The target is the large ribosomal subunit protein bL17 from Corynebacterium.

Target sequence: MPKPKKGPRLGGSASHQKKILSNLAAQLIEHGAIKTTDTKAKLLRPYVEKLITKAKAGTVADRRNVLKDVPNKEIVARLFNELAPKFEGREGGYTRIVKLENRKGDNAPMSQISLILEPTVSTEASRAARAAASKQVEETTEEN

Starting minibinder: SEDDESADAIFDRFAEEFLEYFKDNHGMDVDDFLDYIYAGGDLEEELDKFLEEMEDFWERFEKKLEQQQ

Computed backbone of the complex, before any changes:
Amino acid sequence: MPKPKKGPRLGGSASHQKKILSNLAAQLIEHGAIKTTDTKAKLLRPYVEKLITKAKAGTVADRRNVLKDVPNKEIVARLFNELAPKFEGREGGYTRIVKLENRKGDNAPMSQISLILEPTVSTEASRAARAAASKQVEETTEEN
Amino acid sequence: SEDDESADAIFDRFAEEFLEYFKDNHGMDVDDFLDYIYAGGDLEEELDKFLEEMEDFWERFEKKLEQQQ
Repeated sequence: MPKPKKGPRLGGSASHQKKILSNLAAQLIEHGAIKTTDTKAKLLRPYVEKLITKAKAGTVADRRNVLKDVPNKEIVARLFNELAPKFEGREGGYTRIVKLENRKGDNAPMSQISLILEPTVSTEASRAARAAASKQVEETTEEN
Repeated sequence: SEDDESADAIFDRFAEEFLEYFKDNHGMDVDDFLDYIYAGGDLEEELDKFLEEMEDFWERFEKKLEQQQ
């Protein structure tokens, strides 16, 4: 029976698998850390590390290829322009996975995956506000 | 591609099967493999190989899904 030739290929499902990882990668890039199932975190890690590797190389072709994977211009711009420079001194291992308690409803094994950077954007916003206040004080007193 | 099972549930089934397949074929789980390539080797090439293998496995998983339907 020519079943593989007969129905619609789940090539949209290969896209579908990529859409799941793409959405998770976009969330990770935007927030710096996300919580998800262990299996998703384990597959997301190599996926997003490839995106970061391409962003560090920074060519026009790399940006176009990443846009095909993550079709969100703002996320890709953040990855290439803001995040990639922060990984300059790092040779792989851009993410960390930390095991969490299982999810109570279905006992799903859960993990937090995060970018290994300075504090995340939300934490950084709070810290940046205090750092800006401290810097203003230092600038007015330290101008020696 | 839109059956009653959510996209998320289908992906989790794929991920579980792939992670087991990878461990059987490579003798280490994905996290250990990543730690290995971070310590040396050509990171970009090794990540490309991993993702290609995952895509190949997805195609086989997809065929199994079609045969079950």

All structures and binding effects here were predicted by computer, and none is an experimental finding.

The first mutant carried the binder swaps D35W and W58S. D35 had no lasting contact, while W58 lay against target S13, A14 and Q17 and hydrogen-bonded to the S13 backbone. Predicted binding resembled that of the starting design, which remained the current lead. W35 found no partner, and S58 only grazed target A14 and Q17. New contacts from binder D48 to target K54 and binder M54 to target L21 may have offset the lost ring.

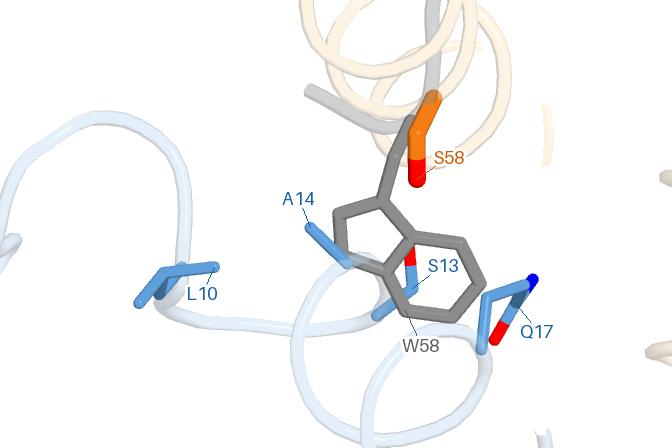
W58S beside target S13, A14 and Q17, with the old side chain gray, the new one orange and target residues blue. These views use one predicted model apiece and draw its polar contacts as dashes; a bond that most other predictions lack is treated as absent in the text.

V30Q and D31Y changed the second helix, where V30 brushed target K42 and D31 formed salt bridges with target K42 and R45. Introduced into the current lead, they produced a large predicted loss in binding. Q30 hydrogen-bonded to the K42 backbone, and Y31 rested against target K42, R45 and I97. These contacts probably could not replace an acid between two positive side chains.

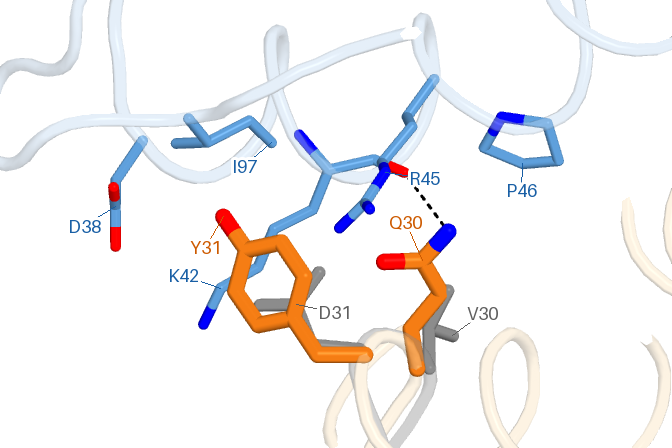
V30Q and D31Y near target K42, R45, P46 and I97.

A7W and D12E altered the first helix. A7 touched target H16, while D12 hydrogen-bonded to target T39 and paired with K40. With these swaps, the modelled complex seemed more tightly bound, and the mutant became the current lead. W7 added a hydrogen bond to H16 and reached target L10. E12 kept the old interactions and added a hydrogen bond to target T37. Longer reach plausibly helped at either site, although binder W58 lost touch with target S13.

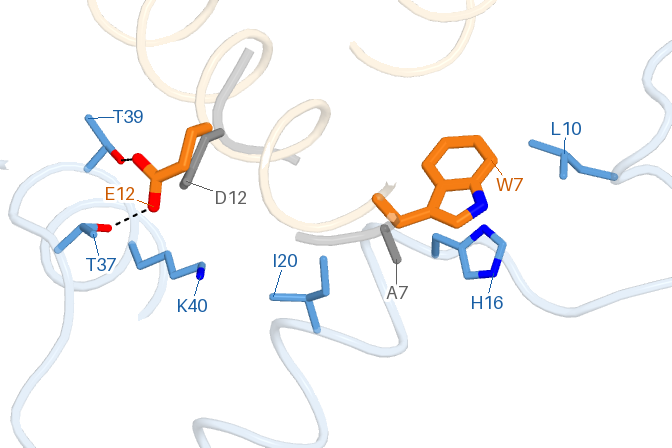
A7W and D12E with target L10, H16, T37, T39 and K40.

E12M and D31G removed two acids, one engaging target T37, T39 and K40, the other paired with target R45. The prediction was sharply reduced binding. M12 still lay against the same residues but without hydrogen bonds or a salt bridge, and G31 made no lasting contact. Filling space was apparently no substitute for complementary charge, though the two losses could not be separated.

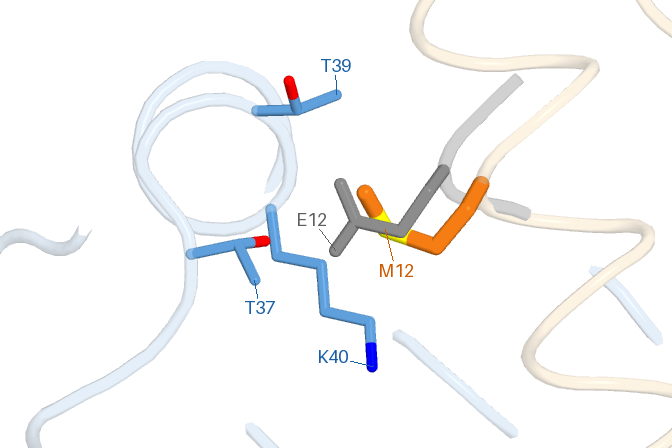
E12M beside target T37, T39 and K40.

D8W and E44I replaced D8, salt-bridged to target K40, and E44, which touched target T53 and paired with K54. Predicted recognition of the target was poorer than in the current lead. W8 scarcely reached K40, while I44 settled against target K50, T53 and K54. The added nonpolar contact likely failed to repay two broken salt bridges.

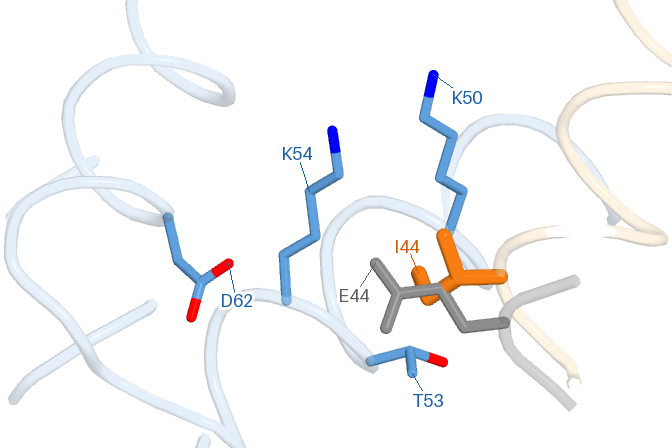
E44I among target K50, T53 and K54.

In the S6E and E62M mutant, the old S6 had no regular partner and E62 lay against target L10. Predicted binding surpassed that of the current lead, so both swaps were carried forward. E6 lightly touched target G7 and P8, and M62 covered target L10 and S13. Binder W7 and W58 also met S13, with W58 regaining its backbone hydrogen bond. Methionine may have suited the leucine better than a charged group did, but neither swap was tested alone.

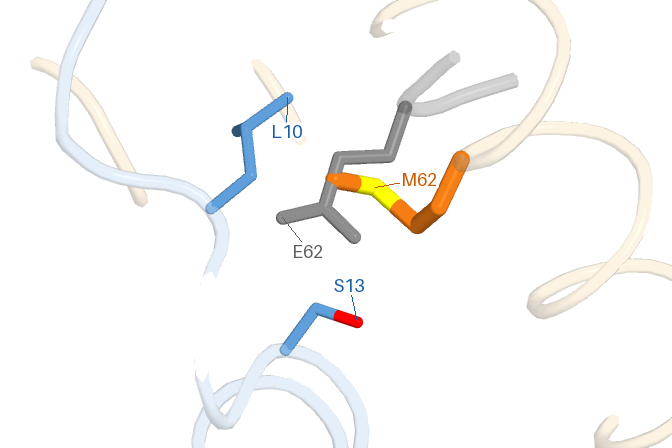
E62M beside target L10 and S13.

S1P changed a terminal residue with no stable contact, and E44R reversed the charge facing target T53 and K54. Together they produced a predicted loss in binding. P1 stayed unengaged, while R44 paired with target D62 instead, and binder D31 lost its bridge to target K42. As with isoleucine at 44, giving up the K54 pairing was a plausible cost.

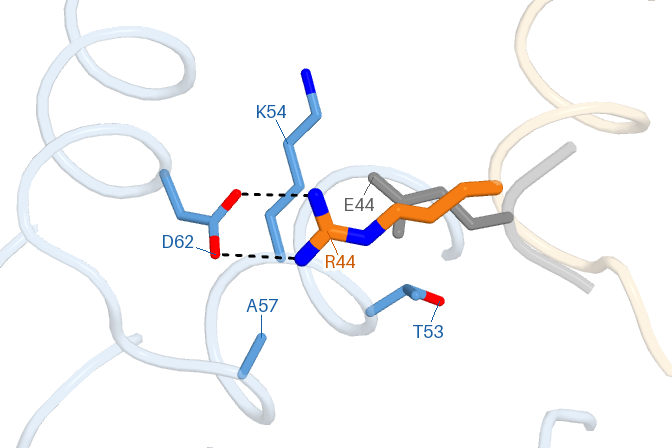
E44R near target T53, K54 and D62.

W7G and E12D shortened two side chains. W7 contacted target P8, S13 and H16, and E12 engaged target T37, T39 and K40. The modelled complex seemed more loosely bound. G7 only skimmed target H16 and I20, and D12 kept just the K40 salt bridge, while binder D8 lost its own. Side-chain reach again appeared to matter, and glycine may also have weakened the helix.

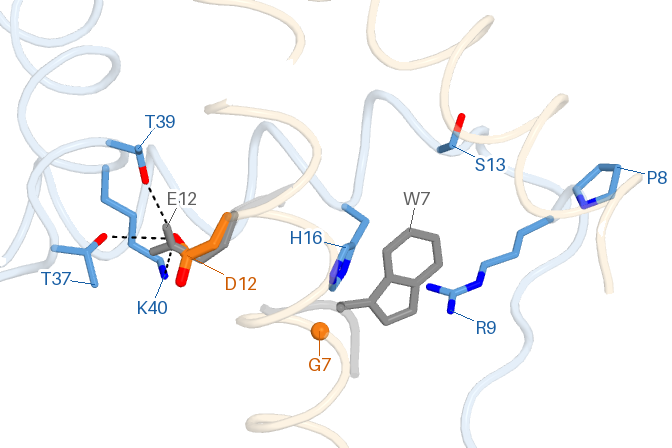
W7G and E12D with target P8, S13, H16, T37, T39 and K40.

E12K and E16S replaced the glutamate at target T37, T39 and K40 and another that grazed T39. The predicted call was a steep drop in binding. The mutant could not be placed reliably on the target, so its contacts were unknown. Repulsion between the new lysine and target K40 was a reasonable suspect.

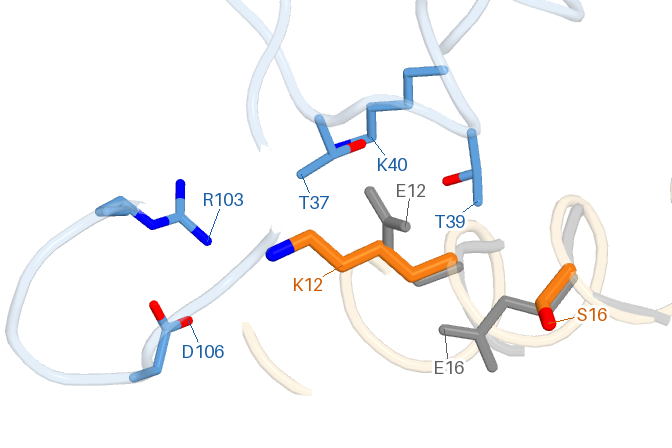
E12K and E16S, overlaid on the earlier design's pose, near target T37, T39 and K40.

E2L and D3S changed two residues that made no sustained contact. Predicted recognition was about equal to that of the current lead, which was kept. Neither new residue engaged the target, suggesting that these acids mattered little.

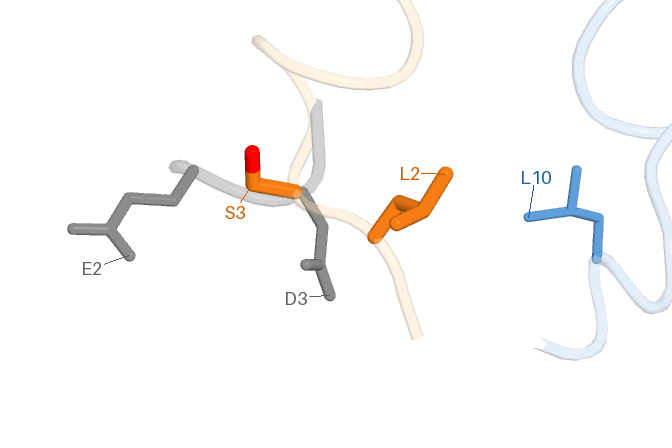
E2L and D3S with target L10, the old binder overlaid on the new pose.

E16D and L19Q altered E16, at the edge of target T39, and L19, which nestled against target T39, K42 and L43. Predicted binding trailed far behind that of the current lead. The binder adopted a different pose, with D16 unengaged and Q19 against target H16. A polar amide probably could not preserve the leucine's nonpolar fit.

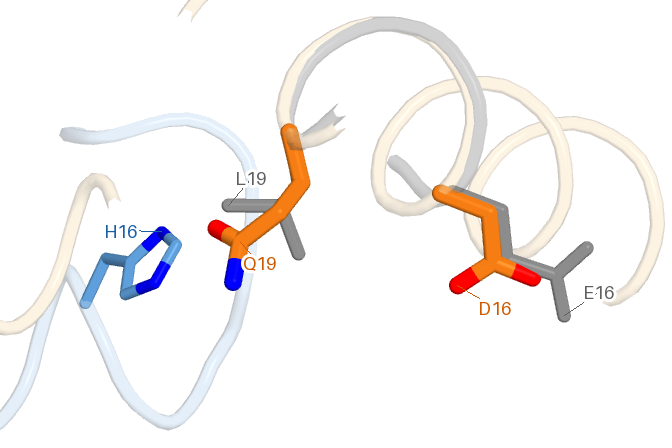
E16D and L19Q with target H16, the old binder overlaid on the new pose.

F11D and Q69M came next. F11 sat among target Q17, I20, L21, K40 and L43, whereas Q69 brushed target G7, P8 and L10. The swaps produced a large predicted loss in binding. D11 made only a hydrogen bond to target H16, M69 held no contact, and binder W7, I10 and E66 each lost a contact. Putting a charge in place of the ring likely left a hydrophobic patch unfilled.

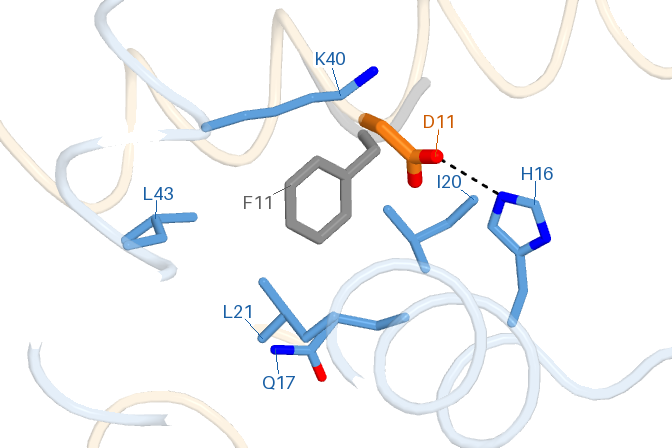
F11D with target H16, Q17, I20, L21, K40 and L43.

E6L and F11L replaced E6, lightly touching target G7 and P8, and the same phenylalanine. The modelled complex seemed much more loosely bound. L6 had no partner, and L11 reached only target I20 and K40. Being hydrophobic was apparently not enough at 11, where the ring spanned more surface, although E6L may have contributed.

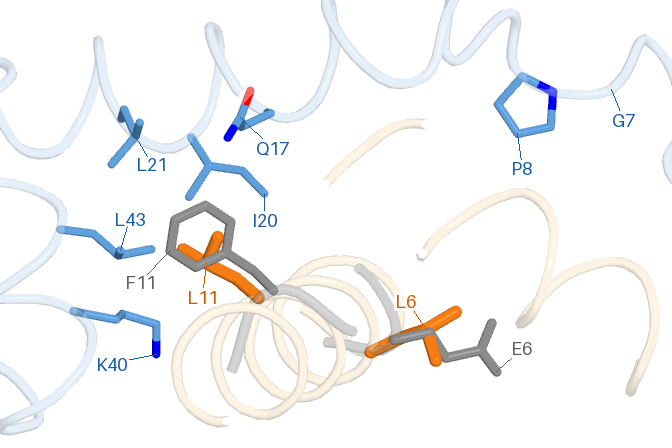
E6L and F11L near target G7, P8, Q17, I20, L21, K40 and L43.

E6L was then paired with L19T, changing the light contact at target G7 and P8 and the leucine against target T39, K42 and L43. The prediction was greatly reduced binding. The pose shifted, leaving L6 against target M1 and T19 just within reach of target H16. Since the pose had also moved with glutamine at 19, the leucine probably helped fix the binder's position.

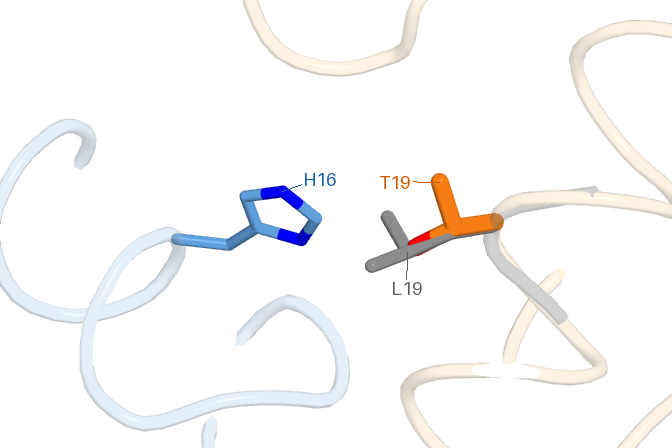
L19T with target H16, the old binder overlaid on the new pose.

A15Y and L19Y enlarged two residues that both touched target T39 and L43, with L19 also meeting K42. Predicted recognition was far poorer than in the current lead, and no dependable binding arrangement emerged. Two tyrosines may have overcrowded a site that alanine and leucine had fitted.

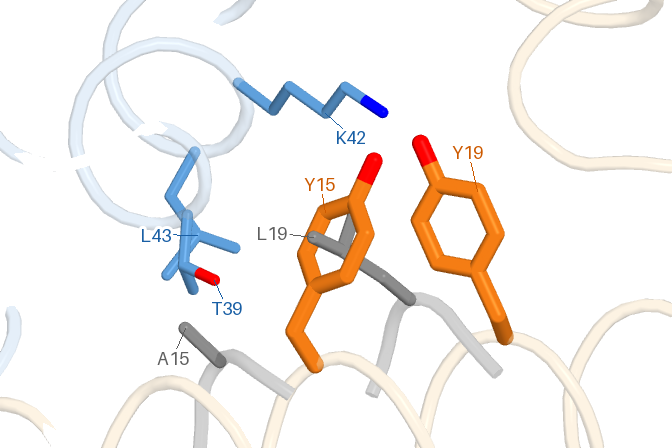
A15Y and L19Y beside target T39, K42 and L43.

D35E and Y38F changed the unengaged D35 and Y38, which lay against target E49, G92 and G93 and hydrogen-bonded to E49. Predicted binding resembled that of the current lead, which stayed in place. E35 gained a salt bridge to target R45, while F38 kept the ring contacts without the hydrogen bond. The effects may have cancelled, or both been small.

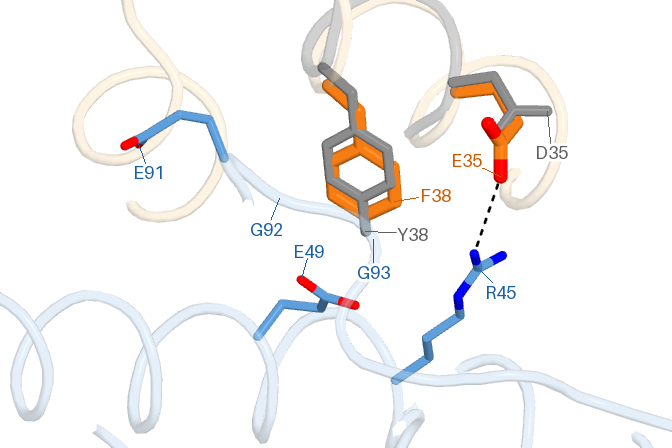
D35E and Y38F near target R45, E49, G92 and G93.

Y38N and L43M replaced that same tyrosine and binder L43, which skirted target T53, E91, G92 and Y94. They produced no net change in predicted binding and were not kept. Both new residues touched only target G92, suggesting that this edge of the interface contributed little.

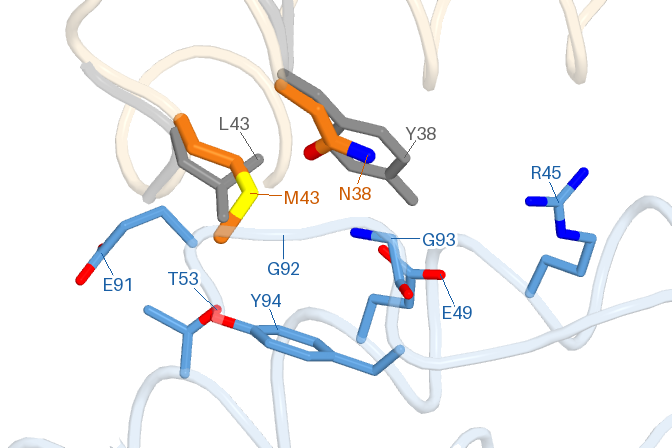
Y38N and L43M near target E49, T53, E91, G92, G93 and Y94.

The best design overall carried S6E, A7W, D12E and E62M, and was predicted to bind far better than the starting design, with a confidently modelled interface.

Final sequence: SEDDEEWDAIFERFAEEFLEYFKDNHGMDVDDFLDYIYAGGDLEEELDKFLEEMEDFWERFMKKLEQQQ

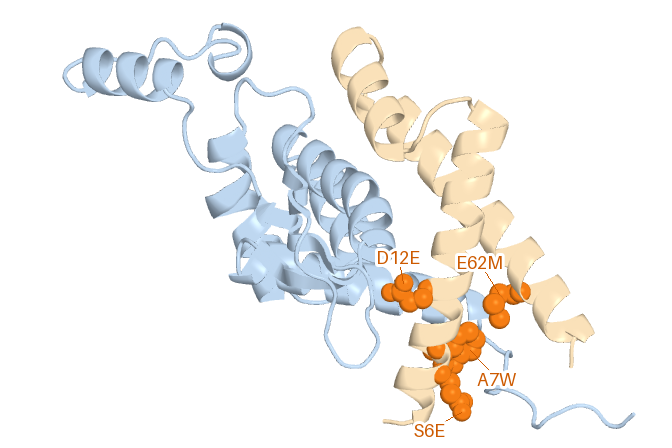
The final complex, with the target pale blue, the binder pale orange and side chains that differ from the start as orange spheres.

Because swaps came in pairs, preferences at single positions remained inferences. The predictions favored a closely fitted nonpolar core on the binder, with a large ring at 11 spanning target I20, L21 and L43, and A15 and L19 against target T39 and L43. Around it they favored acids facing the target's positive charges: D8 and E12 at K40, D31 at K42 and R45, and E44 at K54. Tryptophan at binder position 7 and methionine at 62 were favored along the target stretch from P8 to H16.

Binder positions 2, 3, 35, 38, 43 and 58 appeared more tolerant. The changes to avoid, by these predictions, were removing or reversing the paired acids, shrinking W7 or F11, placing polar residues at 11 or 19, and crowding 15 and 19 with large rings.